The nanobody in this study covered a mixed surface on a bacterial SnoaL-like domain-containing protein. One part was a loop offering acidic side chains, exposed backbone and a pair of prolines. Beside it lay a helix rich in hydrophobic residues, and further along was a region where aromatic and charged side chains met. Every structure and outcome described here was computed, and none rests on a binding measurement.

Target sequence: MTATELVQAYYDAFNAGDMPAFLALLSEDVVHDINQGDRQMGKAAFAAFMDKMNRCYKERLSDIVVMQSADGSRAAAEFVVHGQYLANDEGLPPAQGQTYVLPAGAFFHIHCGKIARVTNYYNLNDWVEQVC

Starting nanobody: EVQLVESGGGLVQPGGSLRLSCTTSTSLSNLLSVGWYRQAPGKQRELVASIFLGGRIYYADSMKGRFTISRDNARNTVFLEMNNLTTEDTAVYYCNARDKGDGFSSESYWGQGTQVTVSS

Backbone model:
Amino acid sequence: MTATELVQAYYDAFNAGDMPAFLALLSEDVVHDINQGDRQMGKAAFAAFMDKMNRCYKERLSDIVVMQSADGSRAAAEFVVHGQYLANDEGLPPAQGQTYVLPAGAFFHIHCGKIARVTNYYNLNDWVEQVC
Amino acid sequence: EVQLVESGGGLVQPGGSLRLSCTTSTSLSNLLSVGWYRQAPGKQRELVASIFLGGRIYYADSMKGRFTISRDNARNTVFLEMNNLTTEDTAVYYCNARDKGDGFSSESYWGQGTQVTVSS
Repeated sequence: MTATELVQAYYDAFNAGDMPAFLALLSEDVVHDINQGDRQMGKAAFAAFMDKMNRCYKERLSDIVVMQSADGSRAAAEFVVHGQYLANDEGLPPAQGQTYVLPAGAFFHIHCGKIARVTNYYNLNDWVEQVC
Repeated sequence: EVQLVESGGGLVQPGGSLRLSCTTSTSLSNLLSVGWYRQAPGKQRELVASIFLGGRIYYADSMKGRFTISRDNARNTVFLEMNNLTTEDTAVYYCNARDKGDGFSSESYWGQGTQVTVSS
């Protein structure tokens, strides 16, 4: 698979809610750079992050465009997150099904046919204004 | 990793006022939110008021007009001014802070709580 095909498969699995397929695209030592947050190491940490997110939110990604470096070691994507706040998350107002729309981007490192790093970006304050 | 210390609770008569304080171990600018929850006997903990990243303030509908949240960034302190108290406001009041993290997976921290009792 090209880097572009691999990242597209990653987003297809995300949108399908297929966590086994999603995690299978990651290396065991995958680096997860969380938007405005900590760097997490390893597939288990990434899976735990996804579990926390999925308890309170439902997200679908649209308008996905994937790009790659000439040597295929790096990729980038831009997309739009369509989300809904469905269950109470501590520190936020009560969940009432608030919807949000976030332009977002990500950068990837590809190694040995796997995603070795995902670095995500979106405007955190924009998200706060929409869910609060 | 974020420590929170509440103070200012006590016994007050109906119609009275109290001011709660919460001091955090970190700069308030490091937080996604900081504010107050309460838990009355036999009830679930509920959000009372919070200040969010960017300065946005939330009040629960039942507290609007009676409660005011404010902050002193230099002292890492958040206040809840409670006016026109009724027996329905009797609860343990907890300070809650949520670090910035990524918003979705950020950690939430609790203080020990301070008792507010409204009775004649």

At the outset, binder Leu32 in CDR1 and Phe52 and Leu53 in CDR2 lay against the target's hydrophobic helix, around Leu124 and Val128. Binder Ser33, Tyr37, Arg98, Ser108 and Trp110 made polar contacts with the target loop at Asp89, Glu90 and Gly91, while CDR3 placed Phe104 among the target's aromatic residues. Each candidate was made from, and compared with, the best design so far, called the working design.

Asp102Ser, in CDR3, was expected to leave affinity about unchanged. The aspartate had only grazed target Ile34, Gly37 and Phe49, whereas the serine rested on Phe49 and hydrogen bonded through its backbone to target Tyr122. Losses elsewhere, including the backbone hydrogen bond between binder Gly101 and target Gly37, may have offset these gains. The edit was not kept.

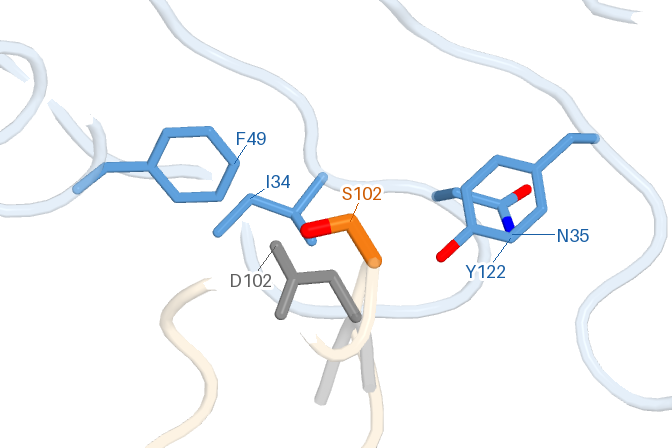
Asp102Ser is shown with the old side chain in gray, the new one in orange, and target Ile34, Asn35, Phe49 and Tyr122 in blue. These views use one predicted model apiece and draw its polar contacts as dashes; the text follows the consensus of the predictions, so the two can differ.

The candidate Ser50Tyr/Glu107Arg was expected to reduce affinity and was set aside. In CDR2, Tyr50 pressed against target Gly91, which the serine had scarcely reached, and framework Tyr37 lost its hydrogen bond and packing with that glycine. In CDR3, Arg107 found no lasting partner, where glutamate had brushed target Lys52. The new ring may have displaced a useful neighbor, although neither edit was tested alone.

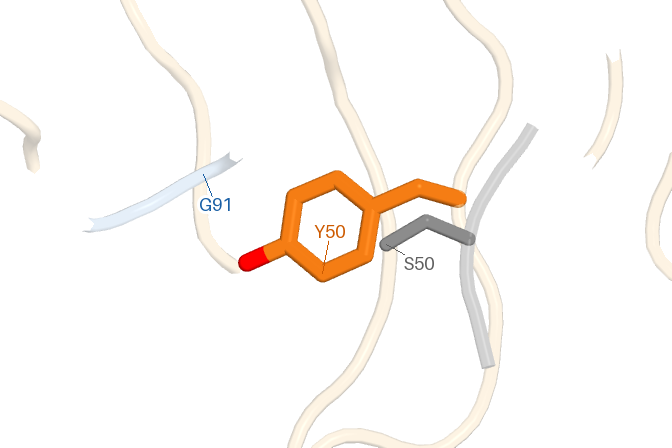
Ser50Tyr is shown beside target Gly91.

Ser105Gly, in CDR3, was expected to enhance affinity. Serine had lain against target Phe49 and Lys52, with a backbone hydrogen bond to the lysine. The glycine backbone bonded instead to target Arg55 and Asp89, and binder Arg98 gained packing against target Glu90, although binder Gly101 lost its bond to target Gly37. Glycine permits backbone angles that other residues resist, which probably let CDR3 settle differently. This candidate became the working design.

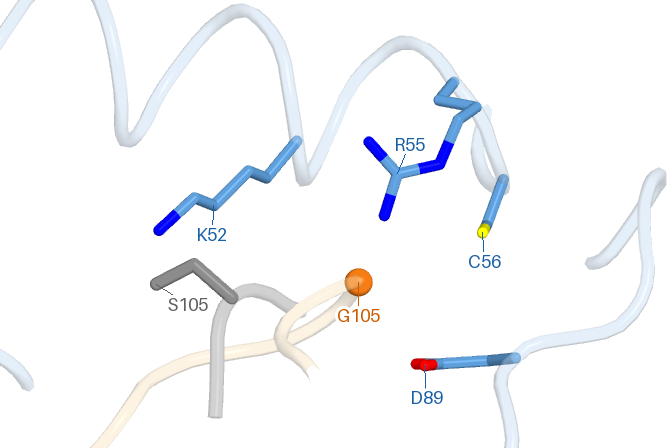
Ser105Gly is shown near target Lys52, Arg55 and Asp89, with the old binder laid onto the new pose.

Phe52Trp, in CDR2, was expected to hurt greatly. Phenylalanine had nestled among target Leu92, Pro93, Val128 and Cys132, bridging the loop and the helix. With tryptophan, the binder could not be placed reliably, so no new contacts could be read. The larger ring may simply have exceeded the available space, and phenylalanine stayed.

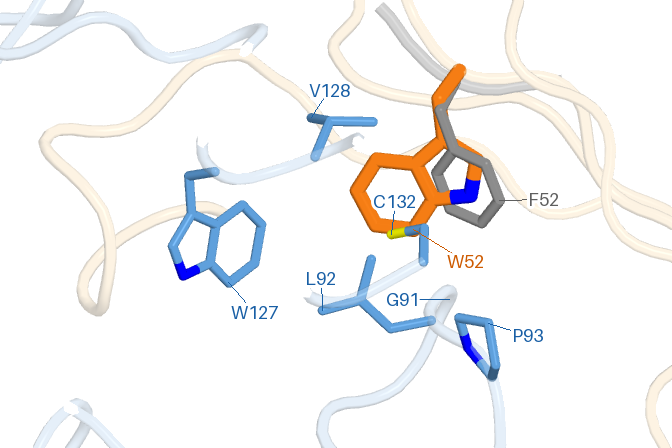
Phe52Trp is shown near target Leu92, Pro93, Val128 and Cys132, with the variant laid onto the earlier design's pose.

Together, the CDR3 edits Arg98Lys/Ser106Gly were expected to help. Lysine preserved the arginine's salt bridge with target Asp89 and its hydrogen bond to the Glu90 backbone, while its packing moved from Glu90 to Leu92. Position 106 remained at the fringe, near target Asp89. A better-fitting cation or a more pliable loop could explain the gain, but the two could not be separated. Both edits entered the working design.

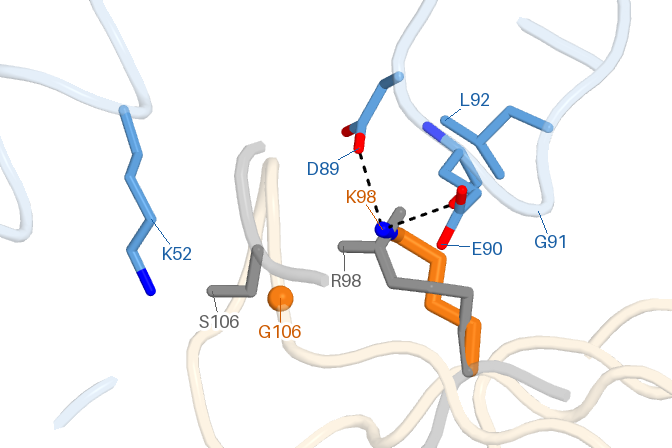
Arg98Lys/Ser106Gly is shown with target Lys52, Asp89, Glu90 and Leu92.

Ser33Phe/Asp102Glu was expected to reduce affinity sharply. In CDR1, Phe33 traded the serine's hydrogen bond to the target Gly91 backbone for packing against Glu90 and Gly91, and binder Ser50 picked up a bond to that backbone. Glu102 formed a salt bridge with target Lys52, where the aspartate had sat near the like charge of target Asp38. However, binder Leu32, Phe52 and Tyr58 all lost some hydrophobic contact, perhaps because the bulky ring disturbed the fit. The pair was discarded despite its attractive salt bridge.

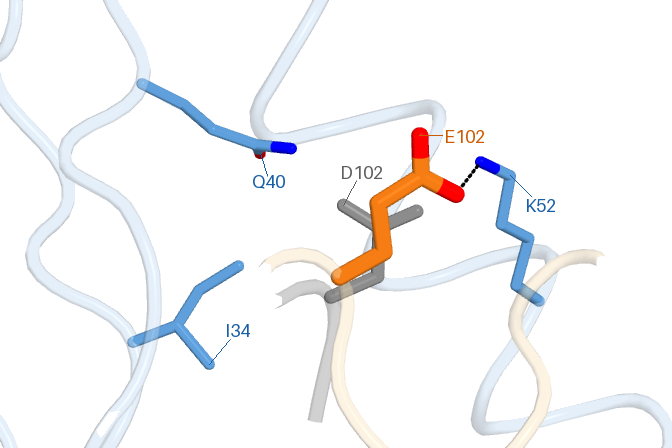
Asp102Glu is shown with target Ile34, Gln40 and Lys52.

In CDR2, Phe52Tyr/Tyr58Val was expected to hurt badly and was not adopted. Tyr52 touched the same target residues as phenylalanine had, but Val58 no longer reached target Pro93 and Pro94. Binder Tyr37 also lost its hydrogen bond to target Gly91, and binder Arg56 left target Val128. Aromatic rings stack well on prolines, so removing Tyr58 was a plausible cause, though the added hydroxyl at position 52 could also have contributed.

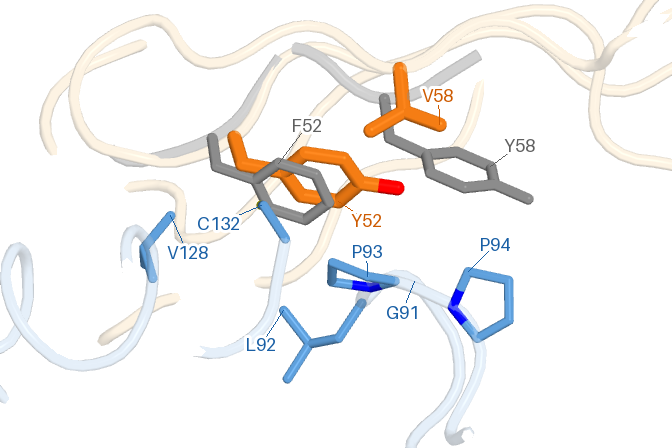
Phe52Tyr/Tyr58Val is shown with target Leu92, Pro93, Pro94, Val128 and Cys132.

The candidate Phe52Ser/Asp102Ser was expected to reduce affinity greatly. Of the ring's hydrophobic contacts, Ser52 retained only a faint touch on target Cys132, while Ser102 left the vicinity of target Asp38 without finding a partner. The binder shifted, and its Tyr37, Leu53 and Arg56 lost contacts. Since Asp102Ser alone had been neutral in an earlier background, the missing ring was the likelier cause. Neither edit was retained.

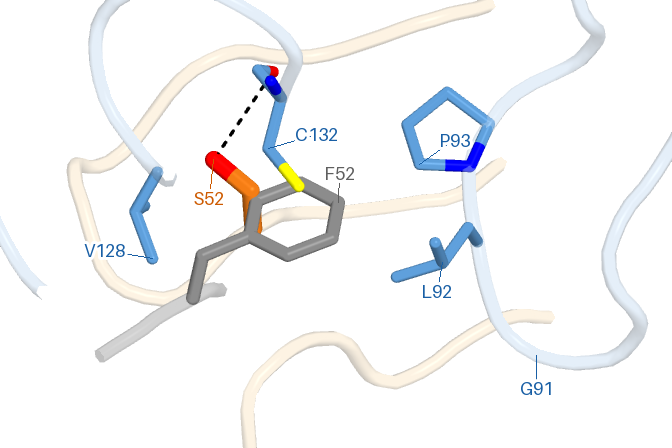
Phe52Ser is shown with target Leu92, Pro93, Val128 and Cys132.

Asp99Pro/Phe104Pro, in CDR3, was expected to enhance affinity and became the working design. Position 99 had no lasting target contact before or after. Pro104 kept the phenylalanine's packing against target Tyr57 and Trp127 but gave up Tyr122, and binder Lys98 lost touch with target Leu92. The contacts therefore did not explain the gain. Proline restricts the backbone, so one or both edits may have held the loop closer to its bound shape.

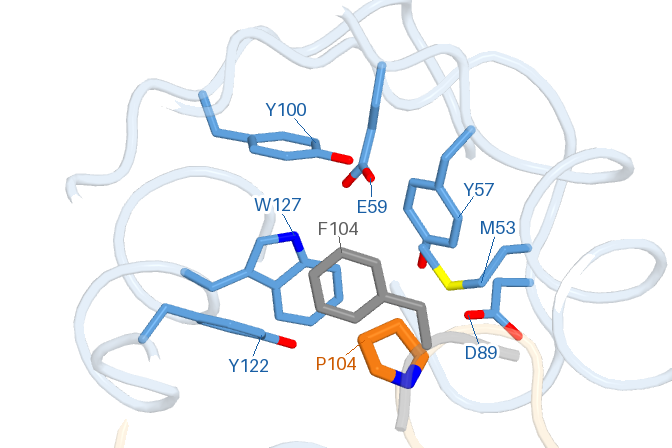
Phe104Pro is shown with target Met53, Tyr57, Tyr100, Tyr122 and Trp127.

With Leu53Ala, in CDR2, predicted affinity hardly moved. Leucine had leaned on target Leu124, whereas alanine only skimmed Leu124, Asn125 and Val128. That packing apparently contributed little, and the working design stayed as it was.

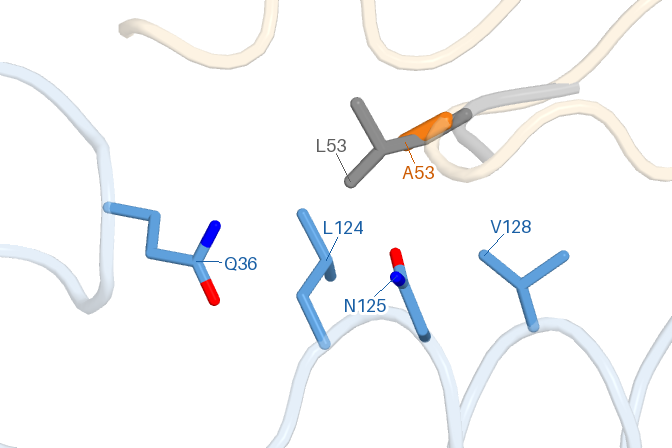
Leu53Ala is shown with target Leu124, Asn125 and Val128.

Gly106Gln/Ser108Ala, in CDR3, was expected to hurt severely. Gln106 exchanged the glycine's marginal contacts with target Lys52 and Asp89 for equally faint ones with Ile34 and Asp38. Ala108 still lay against target Glu90 but lacked the hydroxyl that had hydrogen bonded to it. Loss of that bond, of glycine's flexibility, or of both probably outweighed new packing between binder Pro104 and target Met53. The candidate was dropped.

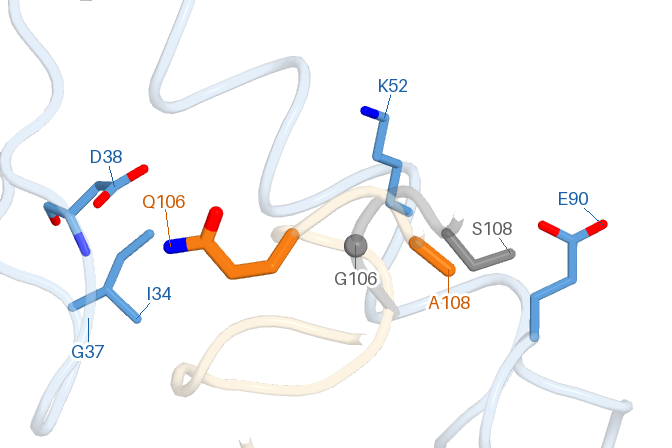
Gly106Gln/Ser108Ala is shown with target Ile34, Asp38, Lys52 and Glu90.

The pair Phe52Lys/Asp102Ser was expected to reduce affinity steeply and was rejected. The new lysine hydrogen bonded to the target Gly91 backbone but replaced none of the ring's packing. Ser102, no longer charged, made only glancing contacts with target Gln36, Leu92 and Leu124. The pose shifted, pulling binder Leu32 off the hydrophobic helix and bringing binder Lys98 near the like charge of target Lys52. A charged side chain seemed poorly suited to the nonpolar site that phenylalanine had filled.

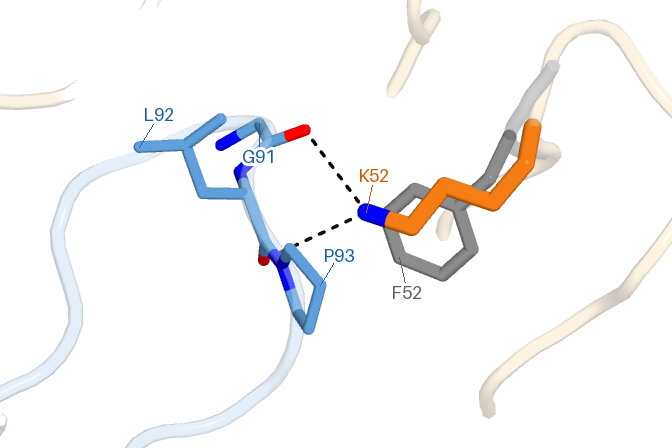
Phe52Lys is shown near target Gly91, Leu92 and Pro93, with the old binder laid onto the new pose.

On its own, Gly103Asp in CDR3 was expected to hurt greatly. Glycine had just reached target Ile34, and aspartate just reached target Asp38. The larger changes lay elsewhere: binder Pro104 lost target Tyr57 and Trp127, binder Arg56 lost target Val128, and binder Glu107 approached the like charge of target Glu90. An acidic side chain here probably reshaped the loop, so a residue with little contact of its own could still matter. Glycine was retained.

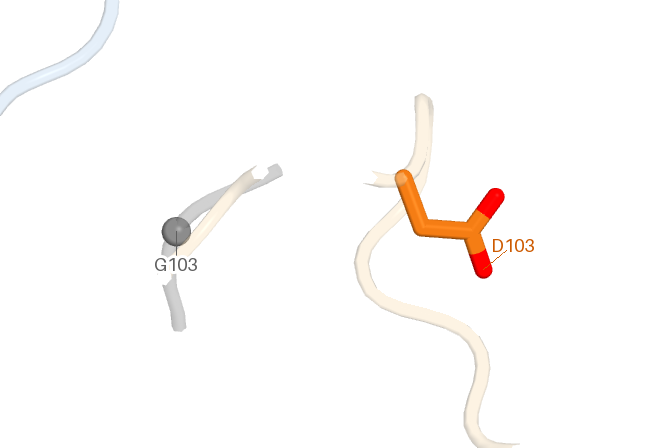
Gly103Asp is shown with the old binder laid onto the new pose and no target residue close enough to be drawn.

Leu32Ile, in CDR1, was expected to make little difference and was not carried forward. Leucine had sat against target Leu124 and Trp127, while its branched isomer touched these, Leu92 and Val128 only lightly. Binder Leu53 gained contact with target Asn125 as binder Arg56 lost Val128. The site appeared to tolerate a looser aliphatic fit.

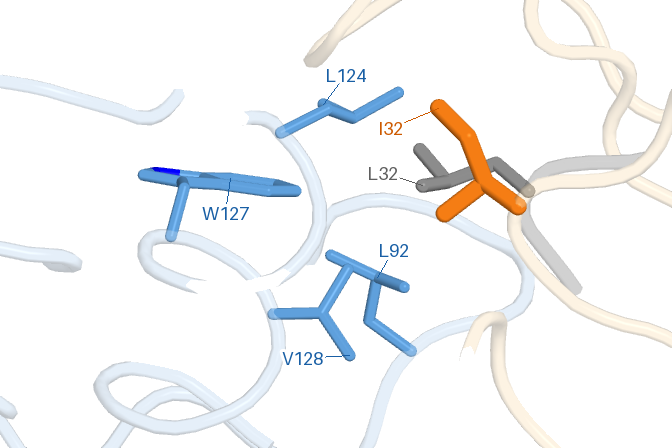
Leu32Ile is shown with target Leu92, Leu124, Trp127 and Val128.

Gly54Pro/Gly106Arg was expected to reduce affinity by a wide margin. In CDR2, proline grazed target Asn125 as glycine had. In CDR3, Arg106 brushed target Asp38 and Asp89 without forming a salt bridge. Binder Leu32 lost target Trp127, and binder Arg56 lost Val128. Both edits removed a glycine, so backbone strain in either loop was a reasonable explanation. The working design kept both glycines.

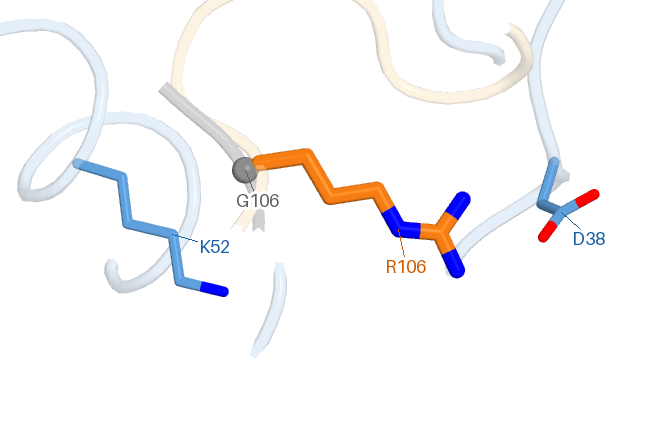
Gly106Arg is shown with target Asp38 and Lys52.

For Phe52Leu/Arg56Asn, in CDR2, expected affinity was about the same. Leucine held on to target Pro93, Val128 and Cys132, while binder Leu32 and Lys98 took over contact with target Leu92. Asn56 merely grazed target Glu129, giving up the arginine's salt bridge there, its packing and its hydrogen bond to the Cys132 backbone. Unless the edits offset each other, this suggested that leucine could stand in for the ring and that the salt bridge was dispensable. The pair was not taken up.

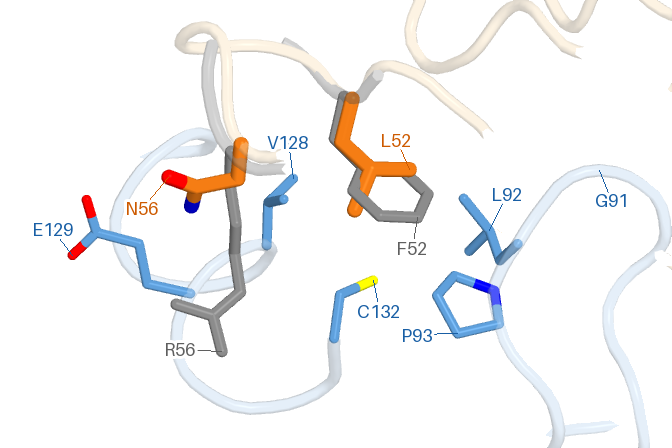
Phe52Leu/Arg56Asn is shown with target Leu92, Pro93, Val128, Glu129 and Cys132.

Leu53His was expected neither to help nor to hurt appreciably. Histidine maintained the leucine's contact with target Leu124 and added packing and a hydrogen bond with Asn125. Such a bond may do little more than replace one made with water, and leucine remained.

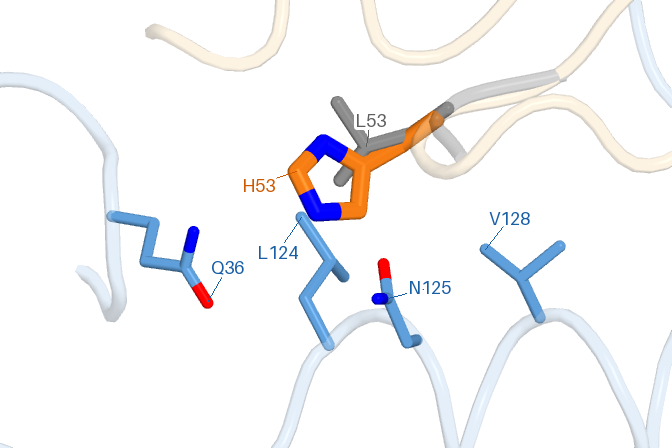
Leu53His is shown with target Leu124, Asn125 and Val128.

The best design overall thus carried Arg98Lys/Asp99Pro/Phe104Pro/Ser105Gly/Ser106Gly, all in CDR3. Together these edits were expected to enhance affinity greatly over the start, and the interface was modelled with confidence.

Final nanobody: EVQLVESGGGLVQPGGSLRLSCTTSTSLSNLLSVGWYRQAPGKQRELVASIFLGGRIYYADSMKGRFTISRDNARNTVFLEMNNLTTEDTAVYYCNAKPKGDGPGGESYWGQGTQVTVSS

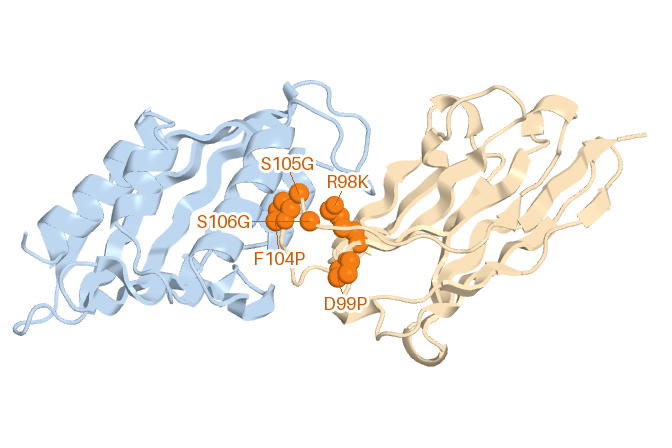
The whole final complex is shown with the target in pale blue, the binder in pale orange, and side chains that differ from the start as orange spheres.

Against this target, the predictions favored a nonpolar side chain of moderate size at binder position 52, between target Pro93 and Val128. Phenylalanine served, and leucine was tolerated in a paired edit. Tryptophan fared far worse, as did every candidate containing tyrosine, serine or lysine there, although each of those carried a second edit. Around this center, the favored design had an aliphatic residue at binder position 32 and Tyr58 on the target's prolines, while position 53 accepted varied side chains.

Along the target's acidic loop, the predictions favored keeping a cation at binder position 98 for Asp89, hydrogen bond donors at 108 and 110 for Glu90, and binder Ser33 and Tyr37 for the Gly91 backbone. Candidates that added rings beside that glycine, at binder position 33 or 50, lost predicted affinity. In CDR3, shape seemed to count for more than bulk: the predictions favored the proline pair at 99 and 104, with Pro104 against target Tyr57 and Trp127, and glycines at 103, 105 and 106. They argued against aspartate at 103 and, less directly, against long side chains at 106.